# Fitting a minibinder to a HigA2-like helix-turn-helix domain

How do you cover a protein surface that mixes oily side chains with polar and charged ones? Burying hydrocarbon is generally favorable, but a polar group that loses its water needs a new partner, and everything has to fit without crowding. That is the problem posed by a mostly helical site on a HigA2-like helix-turn-helix domain-containing protein from Mycobacteriales.

The target sequence, which may be one domain of the protein: MVAPEEISKEPKVSAKDRSGNVWDFLSDTPGEAENLRLRSQLLLHINEHLDEFGWSQKVAGEKLDLTQPRVSDLVNGKISKFSLDALVNIGVKVGVHMKVYNEKGALL

The starting minibinder, 79 residues long: QKLKAAEENPEYRIFFFDHFLALRNLEREGKNTEEVIKEILEAAKEFEKSSALKIVKEGKERVEGLESAEYLLKEVEKQ

Here is the predicted structure of the unmutated complex.
């Protein structure tokens, strides 16, 4: 017997912090899950920058070239209303930029 | 300080943000929220009560009309 399986005491909840996330089980494909993960990260950082700016939704609409209802969707995190492309374009206007890393975390 | 408050740990900050964002979208679409709620509660057990309450309250404030966030607050208060 070369490789018996062992049911060891699992480490505390660290695996969920790095490999699994909620988008994986809410999505039909890994590509869809990755798209949602990237959109959620953009939403998070865009809204952080908007909070720092302190703009009203009207001013934010003027700065971002968005209607007020669209700004409301953005600040309320209505992820289904925004494509990844839209969030990338909005992000640039508030100083949020994406970088591409390989599986080992090295910047490409 | 390796285990500071949850808001200072980037992995947990991203974890809770994603889960509350998913929760809001599931609720908006009328879909089942139980699994996301269970994951939030399980993760919240890793923090002292005051930190867990702050995390859930901040999530509740970001998700308008979410009754599940009230449930989450009550469950954390029981700990």
């Amino acid at each position: 017997m070369v490789a018996p399986e062992e049911i060891s005491k699992e480490p505390k909840v660290s695996a969920k912090d790095r490999s699994g996330n909620v988008w994986d089980f809410l999505s039909d494909t890994p590509g869809e899950a990755e798209n949602l993960r990237l959109r959620s990260q953009l939403l998070l950082h865009i809204n952080e920058h908007l909070d720092e700016f302190g703009w009203s939704q009207k001013v934010a609409g003027e700065k971002l070239d968005l209607t007020q209802p669209r700004v409301s969707d953005l600040v309320n995190g209505k992820i289904s209303k925004f494509s990844l492309d839209a969030l990338v374009n909005i992000g640039v206007k508030v100083g949020v930029h994406m970088k591409v890393y390989n599986e080992k975390g090295a910047l490409l | 300080q390796k285990l500071k408050a949850a808001e200072e740990n980037p992995e947990y900050r991203i974890f809770f943000f994603d889960h509350f964002l998913a929760l809001r979208n599931l609720e908006r679409e009328g879909k089942n929220t139980e699994e996301v709620i269970k994951e939030i509660l399980e993760a919240a057990k890793e923090f002292e009560k005051s930190s867990a309450l702050k995390i859930v309250k901040e999530g509740k404030e970001r998700v308008e009309g979410l009754e599940s966030a009230e449930y989450l607050l009550k469950e954390v208060e029981k700990q």

Nothing here has been measured at the bench; structures and effects on binding are all computed predictions. Each mutant is made from the current lead, the best design so far, and compared with it. The starting design is the first lead.

## Mutant 1

The binder gets histidine in place of Glu11, valine in place of Ala22 and proline in place of Arg62. In its first helix, Glu11 has no lasting target contact, while Ala22 sits against the target's Val22 and Trp23. Arg62, in the third helix, forms a salt bridge with target Asp51.

With these mutations, the binder is predicted to hold the target far more loosely, so the lead stands. No reliable bound arrangement emerges. Proline cannot keep the salt bridge and tends to break helices, and valine may crowd alanine's space, but their effects cannot be separated.

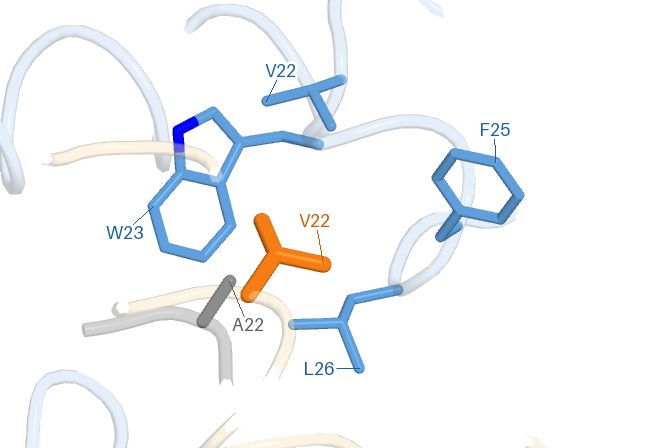
Valine (orange) in place of the binder's Ala22 (gray), with target Val22, Trp23, Phe25 and Leu26 in blue. The close-ups each come from a single predicted structure, whose polar contacts are dashed; the discussion ignores those that don't recur across predictions.

## Mutant 2

The first helix takes tyrosine in place of Phe17 and histidine in place of both Arg24 and Arg28. Phe17 rests on the target's Ser40, Leu43 and Leu44. Arg24 has no regular partner, and Arg28 only grazes target Lys78.

Grafting these onto the current lead greatly loosens its predicted grip, and none is kept. The binder's placement becomes uncertain. Tyrosine's hydroxyl may be unwelcome beside the leucines, though the lost arginines could also matter.

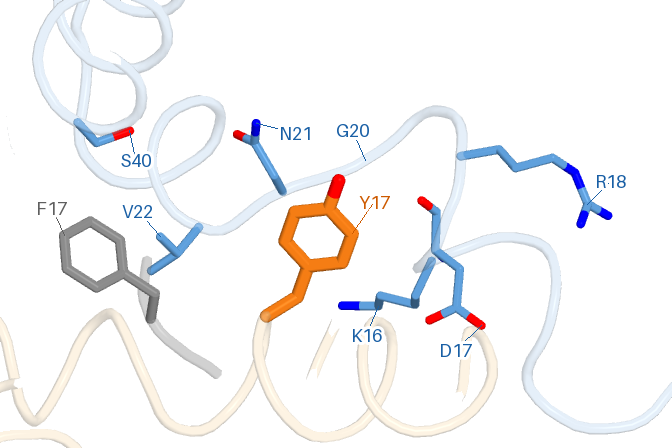
Tyrosine in place of Phe17, overlaid on the lead's pose, with target residues including Arg18, Val22 and Ser40.

## Mutant 3

Here tryptophan goes in place of both Asp18 and Ala22, and tyrosine in place of His19, all in the first helix. Asp18 touches target Trp23 and hydrogen-bonds to target Ser40. His19 and Ala22 both meet the target's Val22, and Ala22 also reaches its Trp23.

Carrying these rings, the binder forms a much weaker modelled interaction than the lead, which stays. The complex cannot be modelled with confidence. So much added bulk plausibly keeps the helix from seating.

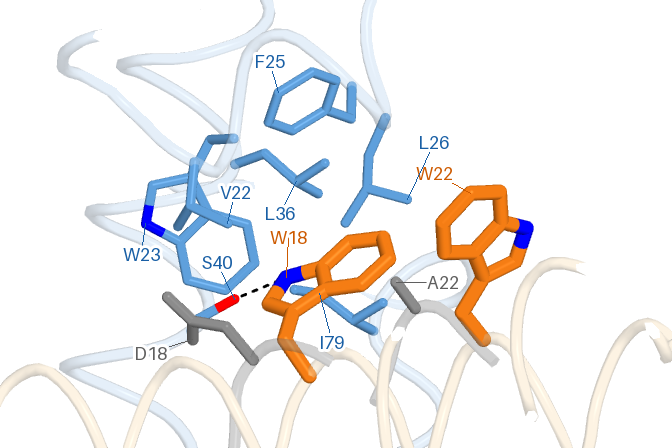
Tryptophans in place of Asp18 and Ala22, with target residues including Val22, Trp23 and Ser40.

## Mutant 4

This mutant has lysine in place of Phe15, which has no consistent target contact, and valine in place of Phe17, the ring on target Ser40, Leu43 and Leu44.

If both are applied, binding is expected to go down, so neither carries forward. There is no dependable pose to inspect. Valine may be too short to fill the ring's space, and it is also less comfortable in a helix.

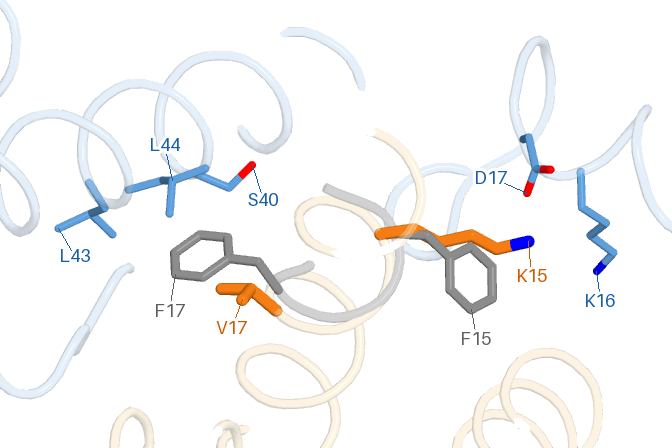
Valine in place of Phe17 and lysine in place of Phe15, overlaid on the lead's pose, with target residues including Lys16, Leu43 and Leu44.

## Mutant 5

The only mutation is glutamine in place of Leu21, a first-helix residue nestled among the target's Trp23, Ser40, Gly77 and Ile79.

The change badly hurts predicted binding and is dropped. The binder has no clear docking position, but this time the loss traces to one residue. Glutamine is roughly leucine's size, so the likely trouble is a polar amide in a largely oily spot.

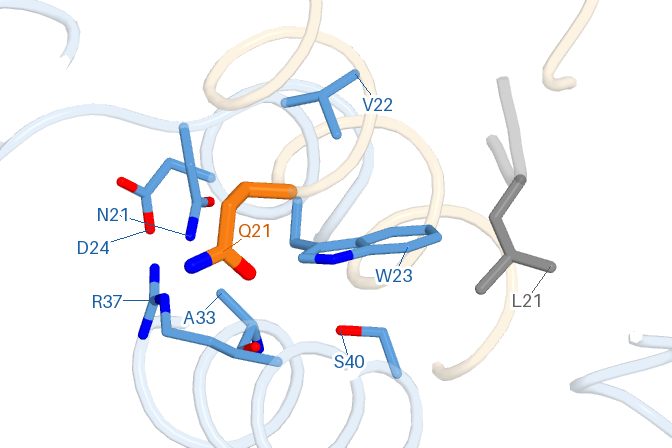
Glutamine in place of Leu21, overlaid on the lead's pose, with target residues including Trp23, Arg37 and Ser40.

## Mutant 6

Next come glutamine in place of Ile14, isoleucine in place of Leu21 and lysine in place of Glu35. Ile14 makes no stable target contact, and Leu21 occupies the spot by target Trp23 and Ile79. Glu35, in the second helix, leans on target Phe25.

This binder is predicted to hold the target far more tightly, and it becomes the current lead with all three mutations. Gln14 hydrogen-bonds to the backbone of target Ser40 and lies against the target's Gln41 and Leu44. Ile21 still meets target Trp23 and Ile79, and Lys35 still meets target Phe25. Glutamine's new contacts are a tempting explanation, but no mutant tests it alone.

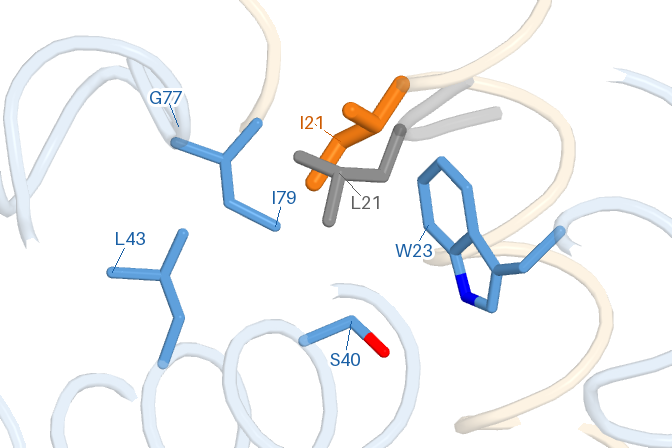
Isoleucine in place of Leu21, with target Trp23, Ser40, Leu43, Gly77 and Ile79.

## Mutant 7

Leucine goes in place of Phe17, whose ring spans the target's Ser40, Leu43 and Leu44.

Putting it into the current lead sharply loosens the modelled grip, so phenylalanine stays. Leu17 reaches only target Leu44, and the binder shifts. It picks up contacts with the target's Ala15, Asn76 and Ile79, but binder Arg13 loses its salt bridge to target Glu48, and Gln14 loses its packing. Being hydrophobic is apparently insufficient here: the broad ring may set the position of the helix.

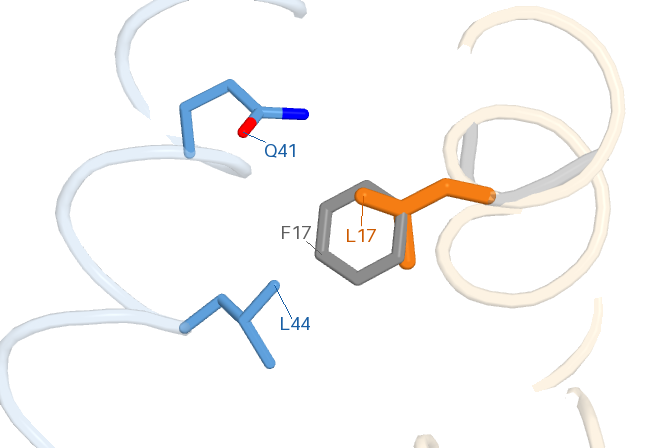
Leucine in place of Phe17, with the lead overlaid on the new pose beside target Gln41 and Leu44.

## Mutant 8

The binder receives lysine in place of Arg13, glutamate in place of Gln14 and tyrosine in place of His19. Arg13 pairs with target Glu48, Gln14 engages target Ser40, Gln41 and Leu44, and His19 touches target Val22.

Carrying this set, the binder has a far weaker computed interaction, and the lead is unchanged. Lys13 keeps the salt bridge and Tyr19 keeps histidine's contact, but Glu14 retains only target Leu44. Glutamate's side chain cannot donate a hydrogen bond to a backbone carbonyl, which may explain part of the loss.

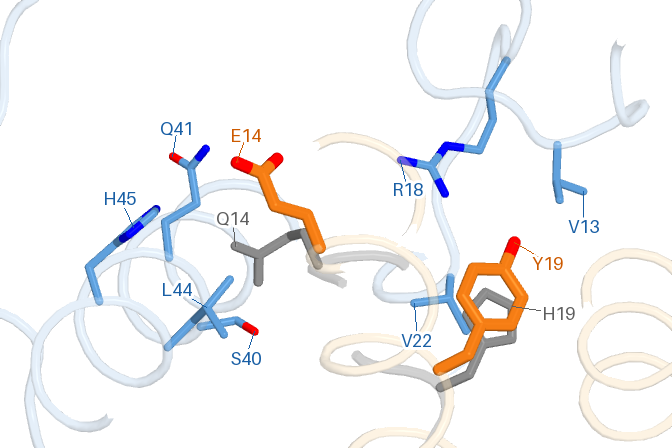
Glutamate in place of Gln14 and tyrosine in place of His19, with target residues including Val22, Ser40, Gln41 and Leu44.

## Mutant 9

This one puts leucine in place of Phe15, glutamine in place of Asp18 and tyrosine in place of Lys35. Phe15 brushes target Ala15 and Ser19, Asp18 meets target Trp23 and Ser40, and Lys35 rests on target Phe25.

If all three are made, predicted binding falls steeply, so they are set aside. Leu15 touches target Ala15, Tyr35 stays on target Phe25, and Gln14 gains a hydrogen bond to target His45. Gln18 still bonds to target Ser40 but leaves Trp23. That departure may matter, though the contacts do not readily explain so large a drop.

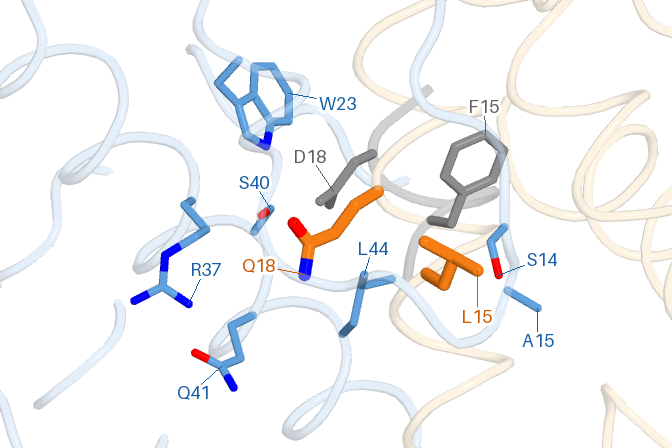
Glutamine in place of Asp18 and leucine in place of Phe15, with target residues including Ala15, Trp23 and Ser40.

## Mutant 10

Isoleucine goes in place of Asn25, a first-helix residue lying against the target's Leu26.

The change helps predicted binding, and this mutant becomes the current lead. Ile25 has the same partner, but hydrocarbon probably suits a leucine better than asparagine's amide does. Elsewhere, binder Arg62 gains contact with target Leu44, while binder Ala22 slips off target Trp23.

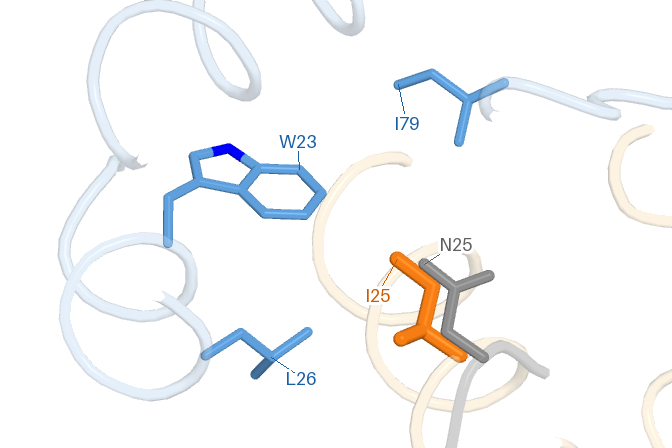
Isoleucine in place of Asn25, with target Trp23, Leu26 and Ile79.

## Mutant 11

The single mutation is methionine in place of Asp18, which now hydrogen-bonds to both Trp23 and Ser40 of the target.

With methionine, the binder is expected to hold on far more loosely, so aspartate stays. No trustworthy pose results. Methionine is longer and a poor hydrogen-bond acceptor, so it probably leaves the target's indole NH and serine hydroxyl without a good partner.

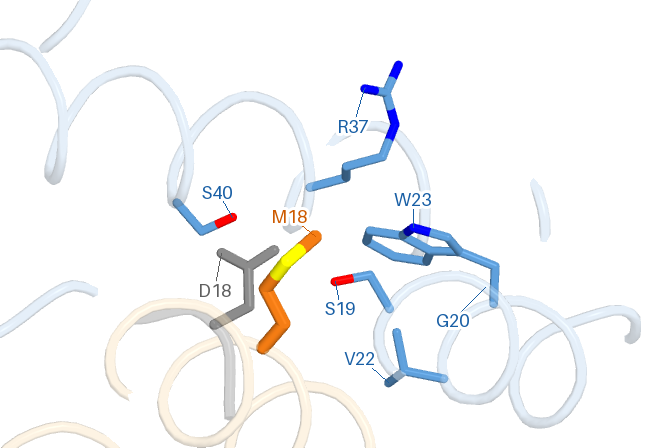
Methionine in place of Asp18, with target residues including Trp23, Arg37 and Ser40.

## Mutant 12

Here we have leucine in place of Arg13, arginine in place of Gln14 and methionine in place of Glu46. Arg13 bridges to target Glu48, Gln14 lies on target Gln41 and Leu44, and Glu46, in the second helix, skims target Ser14.

Adding these to the current lead greatly weakens its predicted grip, and they are discarded. Leu13 hardly reaches target Glu48, and Met46 finds no lasting partner. Arg14 keeps glutamine's packing and bonds to the backbone of target Arg37, but brings two positive charges together. Among other shifts, binder Asp18 loses its hydrogen bond to target Trp23. The missing salt bridge and new repulsion are plausible causes.

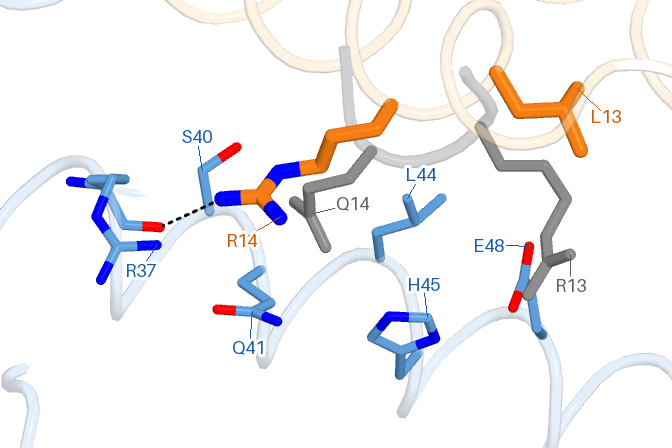
Arginine in place of Gln14 and leucine in place of Arg13, with target residues including Arg37, Leu44 and Glu48.

## Mutant 13

Aspartate goes in place of the binder's Leu26, a first-helix residue that touches the target's own Leu26.

Carrying aspartate, the binder forms a far weaker predicted interaction than the lead, which is retained. Asp26 has no settled contact, and the binder adopts a different pose. Burying a carboxylate against leucine is probably too costly.

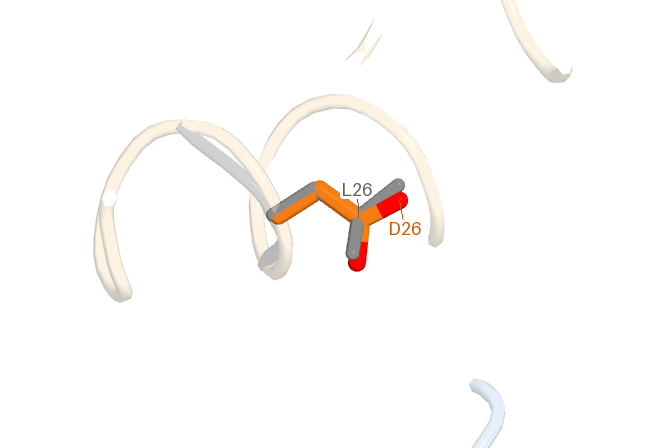
Aspartate in place of the binder's Leu26, with the lead overlaid on the new pose and no target residue near enough to draw.

## Mutant 14

The third helix takes glutamate in place of Lys57 and arginine in place of Glu61. Lys57 has no regular target partner, and Glu61 only brushes the target's Val75 and Asn76.

If this pair is applied, computed binding goes up, making this the current lead. Arg61 forms a salt bridge with target Asp51, while Glu57 stays out of contact. The new charge pair is the likeliest reason, although the mutations are not tested separately. Binder Ala22 also regains target Trp23. There are possible costs too: binder Glu58 comes near the like-charged Asp51, and binder Arg24 loses a hydrogen bond to the backbone of target Gly77.

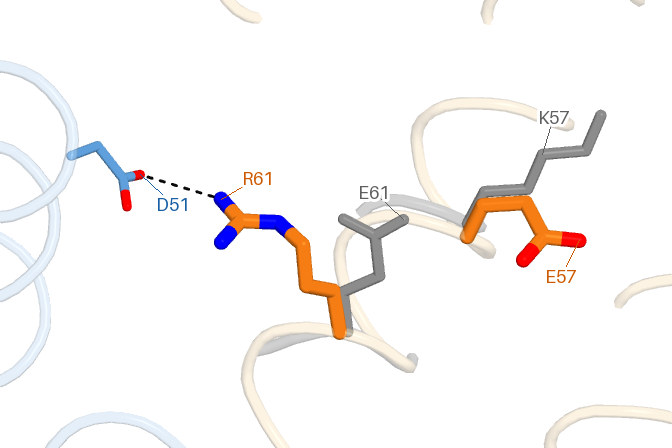
Arginine in place of Glu61 and glutamate in place of Lys57, with target Asp51.

## Mutant 15

This mutant has leucine in place of Asp18, glutamate in place of Arg24 and tyrosine in place of Val36. Asp18 bonds to target Trp23 and Ser40, Arg24 sits near the similarly charged target Lys78, and Val36, in the second helix, touches target Phe25.

The combination severely hurts modelled binding and is not kept. The bound geometry is unresolved. Glutamate should in principle suit a nearby lysine, but lost hydrogen bonds at position 18 or extra bulk at 36 may outweigh any benefit.

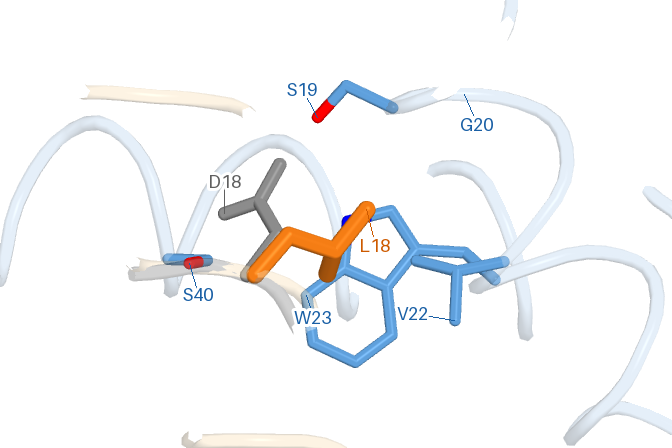
Leucine in place of Asp18, overlaid on the lead's pose, with target residues including Val22, Trp23 and Ser40.

## Mutant 16

Tyrosine goes in place of Phe15, which in the current lead rests against target Arg18.

This binder is predicted to hold the target about as tightly as the lead, which keeps its place. Tyr15 touches target Val13 instead. The position seems able to accommodate a hydroxyl by trading one contact for another.

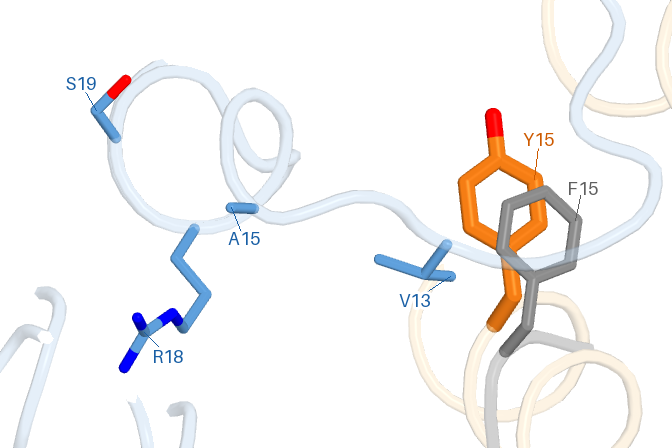
Tyrosine in place of Phe15, with target Val13, Ala15, Arg18 and Ser19.

## Mutant 17

The first helix gets valine in place of Tyr12, which touches target Ala15, and leucine in place of Asp18, the hydrogen-bond partner of target Trp23 and Ser40.

Grafting these onto the current lead leaves its predicted grip much looser, so neither is adopted. Val12 meets target Val13, and several other contacts rearrange. Leu18 lies against aspartate's old partners without hydrogen-bonding to them. Together with the methionine mutant, this suggests that simply filling that space is not enough.

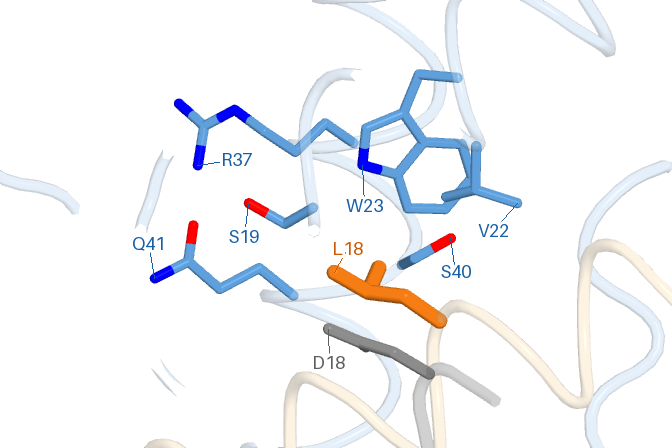
Leucine in place of Asp18, with target residues including Trp23, Arg37 and Ser40.

## The best design

Mutant 14 ranks highest, with far stronger predicted binding than the start and a confidently modelled interface. It differs from the start by carrying Gln14, Ile21, Ile25, Lys35, Glu57 and Arg61.

Its sequence: QKLKAAEENPEYRQFFFDHFIALRILEREGKNTEKVIKEILEAAKEFEKSSALKIVEEGKRRVEGLESAEYLLKEVEKQ

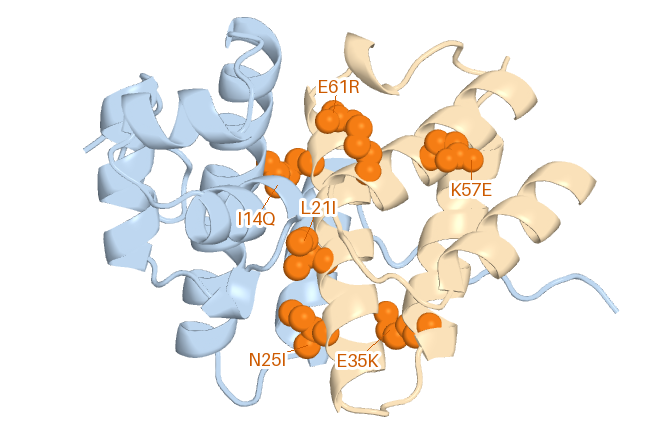
The whole final complex, with the target in pale blue, the binder in pale orange and side chains that differ from the start as orange spheres.

## What this target wants

The predictions favor an interface carried by the binder's first helix. They prefer phenylalanine at position 17 against target Leu43 and Leu44, a branched hydrophobic side chain at 21 against target Trp23 and Ile79, and hydrophobic residues at 25 and 26 against target Leu26. A small residue at 22 looks prudent, although larger ones are tried only alongside other mutations.

Among those oily contacts, the predictions favor precise polar partners. Binder Asp18 hydrogen-bonds to target Trp23 and Ser40, and every mutant that replaces it fares far worse. Evidence from combined mutations also supports neutral glutamine at 14, a positive charge at 13 facing target Glu48, and arginines at 61 and 62 facing target Asp51. The second helix covers target Phe25 with Lys35 and Val36, while position 15 accepts either phenylalanine or tyrosine.

The clearest things to avoid are polar or charged side chains at 21 and 26, a smaller aliphatic residue at 17, and a hydrophobic one at 18. More tentatively, the predictions also argue against either charge at 14 and against proline within the third helix.